# Tuning a minibinder against a ribosomal subunit interface protein

The target was a ribosomal subunit interface protein from Moraxellaceae, possibly just one domain of it.

Target sequence: MNIEVRTDNHIEGTARMIEYVRDQLKSEFSRYSERVTHIEVHFSDENADKGGDQDKRCAIEARAAGLKPMAVTNKASSVDLALDGAIEKLHHMFEHSLDKLNDHRHETRPNWDELVPEEE

Starting minibinder, 88 residues: HYMTVYIIYEEKNYKARERVMRRLARVAREVLKEMGVEIVEFEVDDYYPYLQAAVVVKGRVDEKELERRMAKRGFDVDVAQFESLYNQ

Structure prediction before any mutation:
């Protein structure tokens, strides 16, 4: 499992923070480690120059064997909380994808380009 | 360079999901076209309770503008953007 962590200019990406994030993702996805190949995490601070609520954003892209790439975003008052919420959303997506795969209810994927009228 | 743009919408109503997925696909394509974005690949996936459009585009997309335009069309979405595998 390869985990990349990136921050924008408004969030300090210390080695401690990066290691904490890596450890959290390894722990939360440990039972799927044979399947998950890559996780990329982006942190940003979308409105730090105003007081009150802090808009820390966590976006995660995950790739796993036999599954299409998945992504989630979450906003919260801190990096830790933003990460926790993003992980929860990713768990829902990942478990849903595995349930579909195990049920063998994977029909041939619709070609969404064919289902979206060109100019109708 | 190419980016993968994810447009994520939560729909919990099982009966509406196929209809909403089709509408999400149409609206997302229209909005990206209005923004002058060149679409290379377009796919919508069902990850209950989420519907996710994964769109490979040329260049970067203004995420806040995309969210704003989608909201005007009735879709309160989350947007994320990552470098595409097409770059390698």
């Amino acid at each position: 499992m390869n985990i990349e962590v990136r921050t924008d200019n408004h969030i300090e990406g210390t080695a401690r923070m990066i290691e904490y994030v890596r450890d959290q993702l390894k722990s939360e996805f440990s039972r799927y480690s044979e399947r998950v190949t890559h996780i990329e995490v982006h942190f940003s601070d979308e409105n730090a120059d105003k007081g009150g609520d802090q808009d820390k954003r966590c976006a995660i892209e995950a790739r796993a064997a036999g599954l299409k790439p998945m992504a989630v975003t979450n906003k919260a008052s801190s990096v830790d909380l933003a990460l926790d919420g993003a992980i929860e959303k990713l768990h829902h997506m990942f478990e849903h994808s595995l349930d579909k795969l195990n049920d063998h209810r994977h029909e041939t994927r619709p070609n969404w380009d064919e289902l979206v009228p060109e100019e109708e | 360079h190419y980016m993968t743009v994810y447009i994520i919408y939560e729909e919990k109503n099982y009966k509406a999901r196929e209809r909403v997925m089709r509408r999400l696909a149409r609206v997302a394509r229209e909005v990206l076209k209005e923004m002058g974005v060149e679409i290379v690949e377009f796919e919508v996936d069902d990850y209950y309770p989420y519907l996710q459009a994964a769109v490979v585009v040329k260049g970067r997309v203004d995420e806040k503008e995309l969210e704003r335009r989608m909201a005007k069309r009735g879709f309160d979405v989350d947007v994320a953007q990552f470098e595409s595998l097409y770059n390698q």

The site covered a strand surface running from the target's Glu40 and His42 across Ala59, Glu61 and Ala71, plus the Lys68 loop and a helix bearing Met93 and Lys100. Every structure and binding outcome here was computed, not measured. Each mutant was built on the best design so far, called the reference, and compared with it.

## 1. M21L

The M21L mutant was predicted to engage the target about as strongly as the reference did. Met21, in the binder's first helix, had rested against the target's Trp112, whereas leucine found no lasting partner. That contact with the target's tail looked dispensable, and the reference stayed.

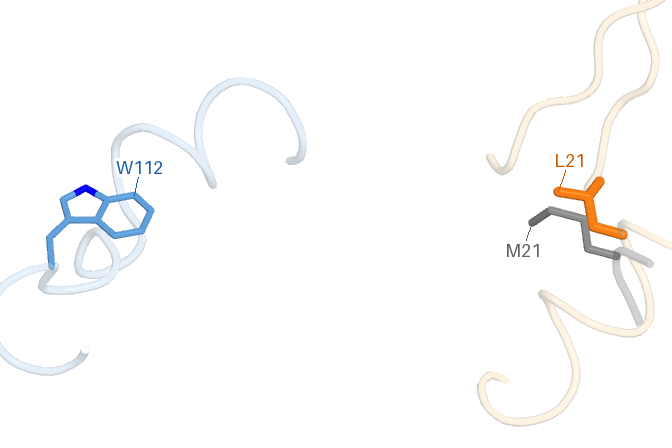
M21L near the target's Trp112, with the old side chain gray, the new one orange and target residues blue. Throughout, dashed lines are the polar contacts of just the one model drawn; the discussion ignores those that don't recur across predictions.

## 2. V44I + E83I + L85R

Grafting V44I + E83I + L85R onto the reference left its predicted grip essentially unchanged. In the binder's second strand, Ile44 lost valine's contact with the target's Trp112. In the fourth, Ile83 grazed the target's Glu61 where glutamate had grazed Arg63. The loop residue Arg85 still lay against the target's Arg63, despite their like charges. The set was tolerated but not kept.

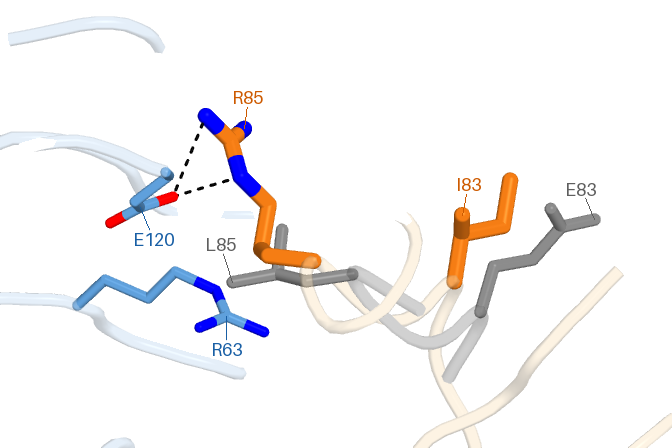
L85R and E83I, with the target's Arg63 and Glu120.

## 3. E63Y

Against the target, E63Y performed on par with the reference in the prediction. Glu63, in the binder's second helix, had formed a salt bridge with the target's Arg57. Tyrosine instead leaned on that arginine and hydrogen-bonded to the target's Glu46. This looked like an even trade, and Glu63 stayed.

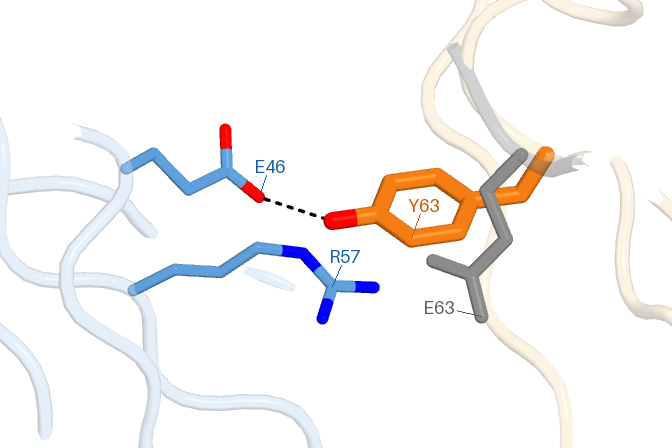
E63Y beside the target's Glu46 and Arg57.

## 4. Y6L + D46G + Y50W

For Y6L + D46G + Y50W, predicted binding went down. Tyr6, in the binder's first strand, had hydrogen-bonded to the target's Glu61 and covered Pro69 and Ala71. Leucine, which has no hydroxyl, sat over Ala71, Val72 and Thr73 instead. The binder's Gly46 lost aspartate's backbone hydrogen bond to the target's Lys100, while Trp50 kept tyrosine's contact with the target's Lys89.

The binder also shifted on the target. Losing the tyrosine or loosening a strand with glycine could each have hurt, but neither was tested alone. The set was dropped.

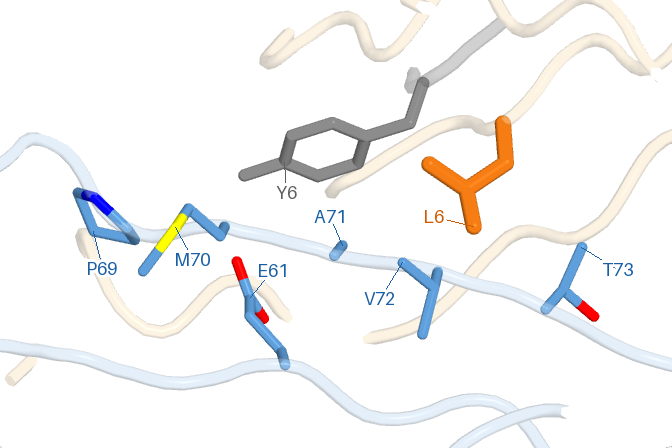
Y6L against the target's Glu61 and the stretch from Pro69 to Thr73.

## 5. R22F + F82N + L85I

With R22F + F82N + L85I, the binder was expected to bind less tightly. Phe82, in its fourth strand, had spread across the target's Glu40, His42, Ala59, Ile60 and Glu61. Asparagine hydrogen-bonded to both glutamates but left the rest uncovered. Meanwhile, the binder's Phe22 settled against the target's Pro110 and Trp112, which arginine had hardly reached, and Ile85 kept leucine's contact with the target's Arg63. The missing ring was a plausible cause, though not isolated here, and the reference stood.

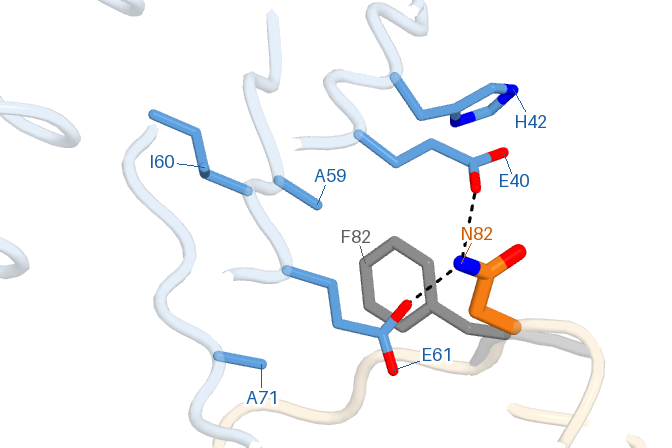
F82N with the target's Glu40, His42, Ala59, Ile60 and Glu61.

## 6. F82E

The F82E mutant was predicted to engage the target far less strongly than the reference did. The binder's new glutamate formed a salt bridge with the target's Arg63, but gave up His42, Ala59 and Ile60 and brought negative charge close to Glu40 and Glu61. Lost packing, perhaps compounded by repulsion, probably outweighed the new ion pair. Phe82 stayed.

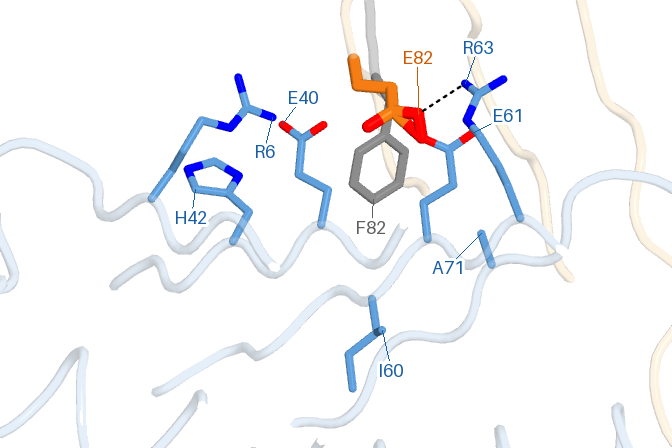
F82E among the target's Glu40, His42, Glu61 and Arg63.

## 7. F82L

Putting F82L into the reference loosened its predicted grip. The binder's leucine still touched the target's Glu40 and Glu61, but no longer His42, Ala59 or Ile60. Hydrophobicity alone was apparently not enough: a short, branched side chain could not cover what the flat ring had. It was not kept.

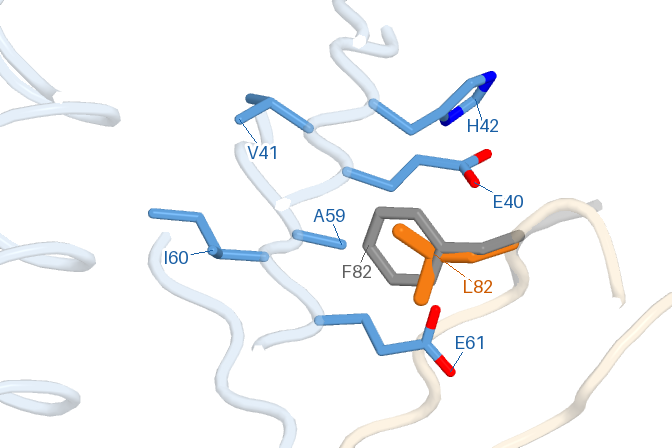
F82L with the target's Glu40, His42, Ala59 and Glu61, the old binder overlaid on the new pose.

## 8. Q52D

Q52D performed about as well as the reference in the model. Gln52, in the binder's third strand, had hydrogen-bonded to the target's backbone at Pro69 and Ala71. Aspartate, shorter and lacking an amide donor, only brushed the target's Met70, Ala71 and Met93. Those bonds evidently contributed little on balance, and the reference was unchanged.

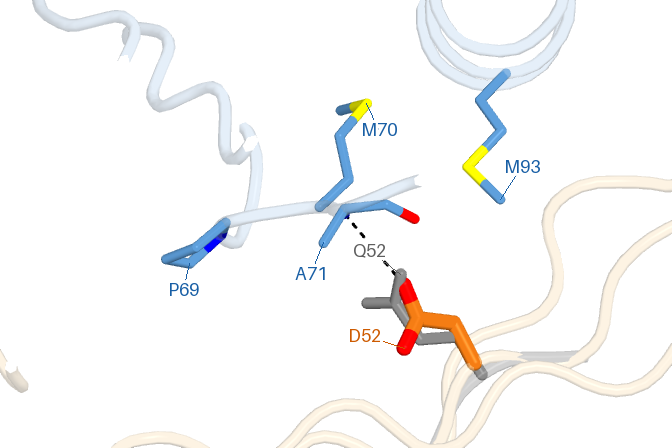
Q52D near the target's Pro69, Met70, Ala71 and Met93.

## 9. F82Q

For F82Q, predicted binding fell sharply. The binder's glutamine reached only the target's Glu40 and Glu61. Since this neutral side chain also fared far worse, repulsion was not needed to explain the glutamate result. The common thread seemed to be loss of the ring, and leucine perhaps suffered less because it stayed nonpolar. Phe82 remained.

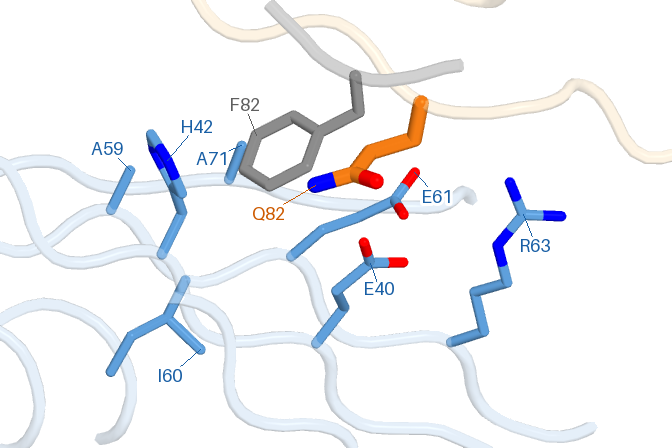
F82Q facing the target's Glu40, His42, Ala59, Ile60 and Glu61.

## 10. Y47F

With Y47F, the binder was expected to bind more tightly. Tyr47, in its second strand, had lain against the target's Met70 and Met93. Phenylalanine kept both and also reached Ser97. The tyrosine hydroxyl had shown no hydrogen bond to the target, so removing it may have avoided the cost of burying an unpaired polar group beside the methionines. The gain came even though the binder's Asp45 lost its salt bridge to the target's Lys68. This mutant became the reference.

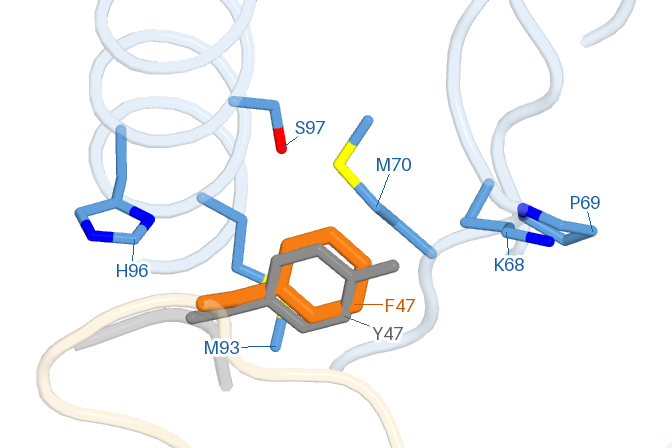
Y47F beside the target's Met70, Met93 and Ser97.

## 11. D78Q

The D78Q mutant was modelled as engaging the target about as strongly as the reference did. In that reference, Asp78 in the binder's fourth strand formed a salt bridge with the target's Lys89. Glutamine hydrogen-bonded to the target's Thr73 instead. Either polar pairing seemed adequate, and Asp78 stayed.

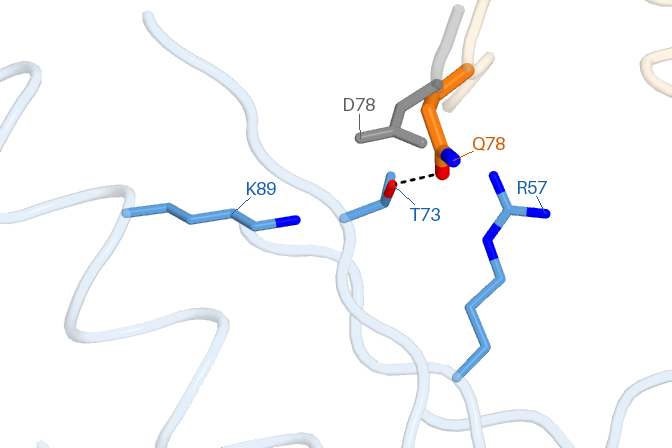
D78Q with the target's Arg57, Thr73 and Lys89.

## 12. D45E + D78A + F82A

Adding D45E + D78A + F82A greatly loosened the predicted grip. The binder's Glu45 lay against the target's Lys68, as aspartate had. Ala78 gave up the salt bridge to the target's Lys89 and touched Thr73, while Ala82 retained only Glu61 from the ring's footprint. The binder shifted as well. Given the single replacements at 82, that alanine was the likeliest culprit, though the others may have contributed. None was kept.

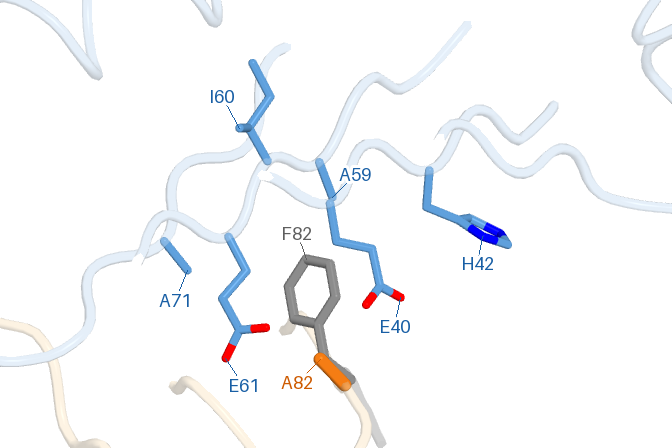
F82A over the target's Glu40, His42, Ala59, Ile60 and Glu61.

## 13. D45N + E83P + L85D

Against the target, D45N + E83P + L85D was predicted to outperform the reference. The binder's Asn45 kept aspartate's contact with the target's Lys68. Pro83 skimmed the target's Arg6, Glu40, His42 and Glu61, where glutamate had had no steady partner, and Asp85 lost leucine's contact with the target's Arg63. Elsewhere, the binder's Tyr6, Phe47 and Gln52 picked up the target's Met70, Lys68 and Met93, respectively.

Proline may have stiffened the backbone next to Phe82, but the contacts did not clearly explain the gain, and no single replacement could be credited. All three were carried into the new reference.

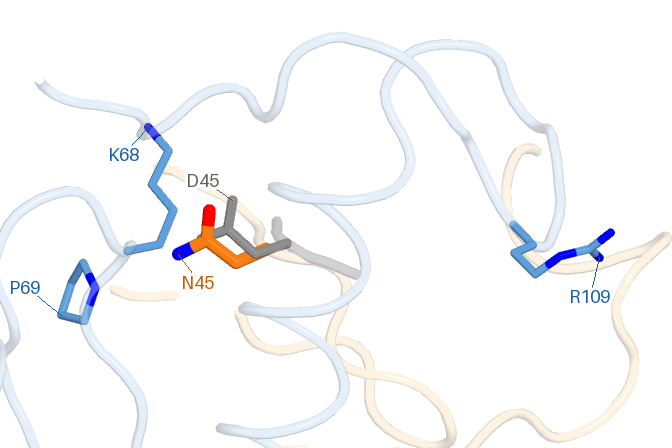
D45N near the target's Lys68, Pro69 and Arg109.

## 14. I8V + V79K + F82L

For I8V + V79K + F82L, predicted binding dropped steeply. Ile8, in the binder's first strand, had packed against the target's Ala71 and Val72, whereas valine only grazed Ala71. The binder's Lys79 lost valine's backbone hydrogen bond to the target's Arg57, placing positive charge near it while pairing with the target's Glu46. Leu82 again covered just the target's Glu40 and Glu61, and the binder shifted. F82L alone had cost less on an earlier reference, so the other replacements probably added to the damage. The set was discarded.

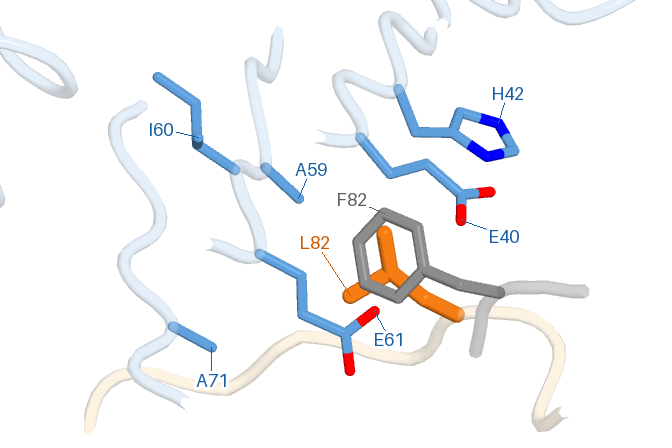
F82L with the target's Glu40, His42, Ala59, Ile60 and Glu61.

## 15. D46M

With D46M, the binder was expected to bind about as tightly as before. Its second strand still hydrogen-bonded to the target's Lys100 through the backbone at 46, which presumably explained why such a different side chain was tolerated. New contacts with the target's Trp112 and Asp113 came with losses at Lys68 and Met70. Asp46 stayed.

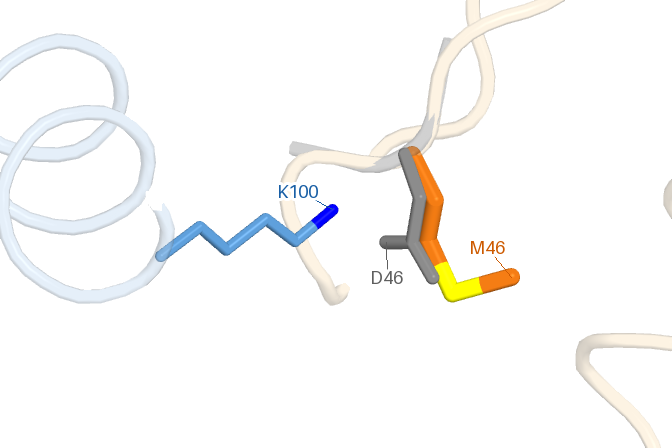
D46M beside the target's Lys100, the old binder overlaid on the new pose.

## 16. T4N + F47H + Y50N

The T4N + F47H + Y50N mutant was predicted to engage the target as strongly as the reference did. The binder's Asn4 hydrogen-bonded to the target's Glu61, where threonine had bonded to Arg63. His47 kept the ring contacts with the target's Lys68, Met70 and Met93, adding hydrogen bonds to Ser97 and the backbone of Lys68 and Pro69. The binder's Asn50 mostly lost tyrosine's contact with the target's Met93. A polar ring at 47 thus seemed acceptable when it found partners, though gains and losses may have cancelled. The reference stood.

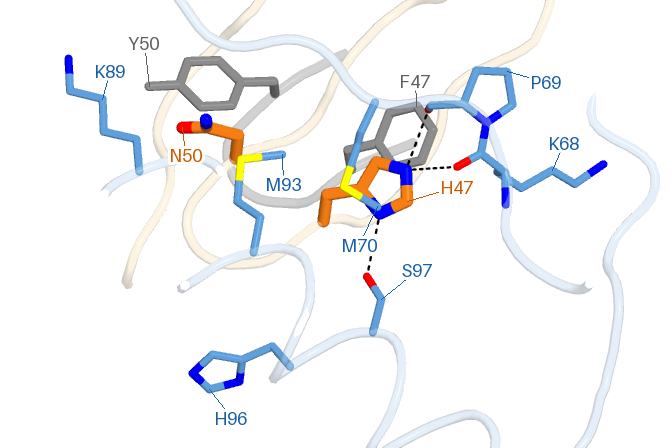
F47H and Y50N around the target's Lys68, Pro69, Met70, Met93 and Ser97.

## 17. I8V + Y50H + V79T

Grafting on I8V + Y50H + V79T weakened the predicted grip. The binder's Val8 again barely reached the target's Ala71, and His50, in the third strand, lost contact with the target's Met93. Thr79 preserved the backbone bond to the target's Arg57. Since shrinking residue 50 had been tolerated in the previous mutant, suspicion leaned toward I8V, though it was never tested alone. The set was not kept.

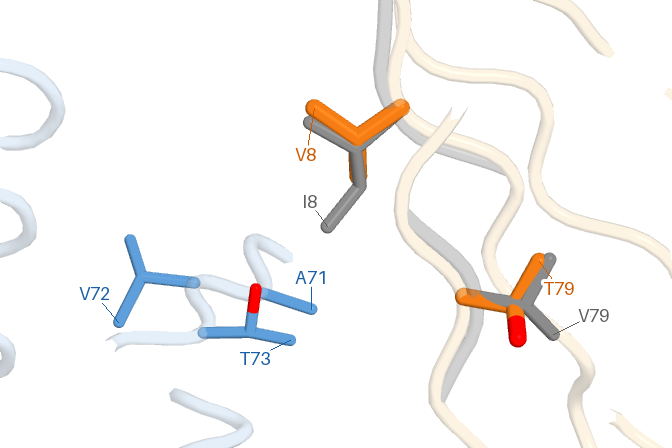
V79T and I8V, with the target's Ala71, Val72 and Thr73.

## 18. K72E

K72E performed on par with the reference in the prediction. Neither lysine nor glutamate at this position in the binder's second helix made lasting contact with the target, so the charge reversal presumably had little to act on. Lys72 stayed.

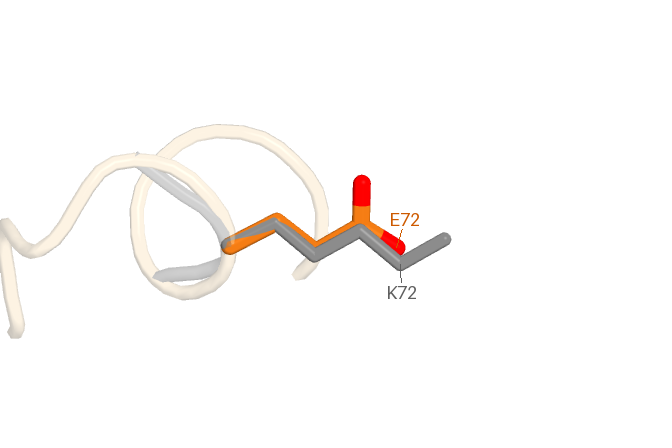
K72E with the old binder overlaid on the new pose and no target residue close enough to draw.

## The final design and what the target wants

The best design was mutant 13, carrying D45N + Y47F + E83P + L85D. It was predicted to bind far better than the start, with a confidently modelled interface.

Final sequence: HYMTVYIIYEEKNYKARERVMRRLARVAREVLKEMGVEIVEFEVNDFYPYLQAAVVVKGRVDEKELERRMAKRGFDVDVAQFPSDYNQ

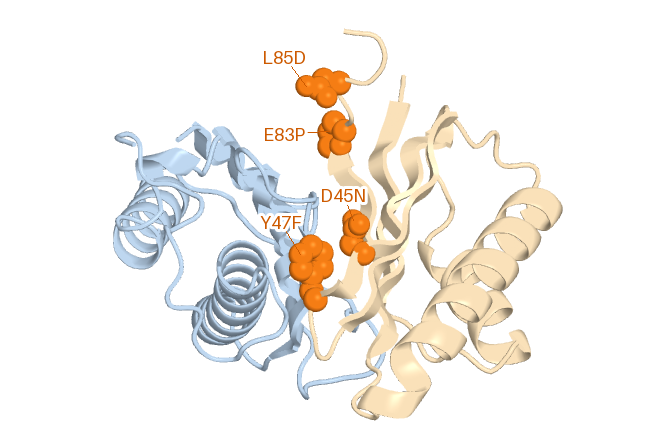
The final complex, with the target pale blue, the binder pale orange and side chains that differ from the start as orange spheres.

Above all, the predictions favored phenylalanine at binder position 82, covering the target's Glu40, His42 and Ala59 through Glu61. Every mutant with a smaller or polar residue there fared worse. At binder position 47 they preferred phenylalanine to tyrosine against the target's Met70 and Met93, with a hydrogen-bonded histidine tolerated in one combination.

Less certainly, they favored the binder's Tyr6 against the target's Glu61 and its Ile8 against Ala71 and Val72. Binder positions 46 and 79 contributed backbone hydrogen bonds, and Asn45, Pro83 and Asp85 were supported only as a group. Binder positions 21, 52, 63, 72 and 78 each accepted the replacement tried.

The main thing to avoid, by these predictions, was trading the ring at 82 for hydrogen bonds or a salt bridge. Trimming Tyr6 or Ile8, or introducing Gly46 or Lys79, also looked risky, and extra contacts with the target's tail brought no evident benefit.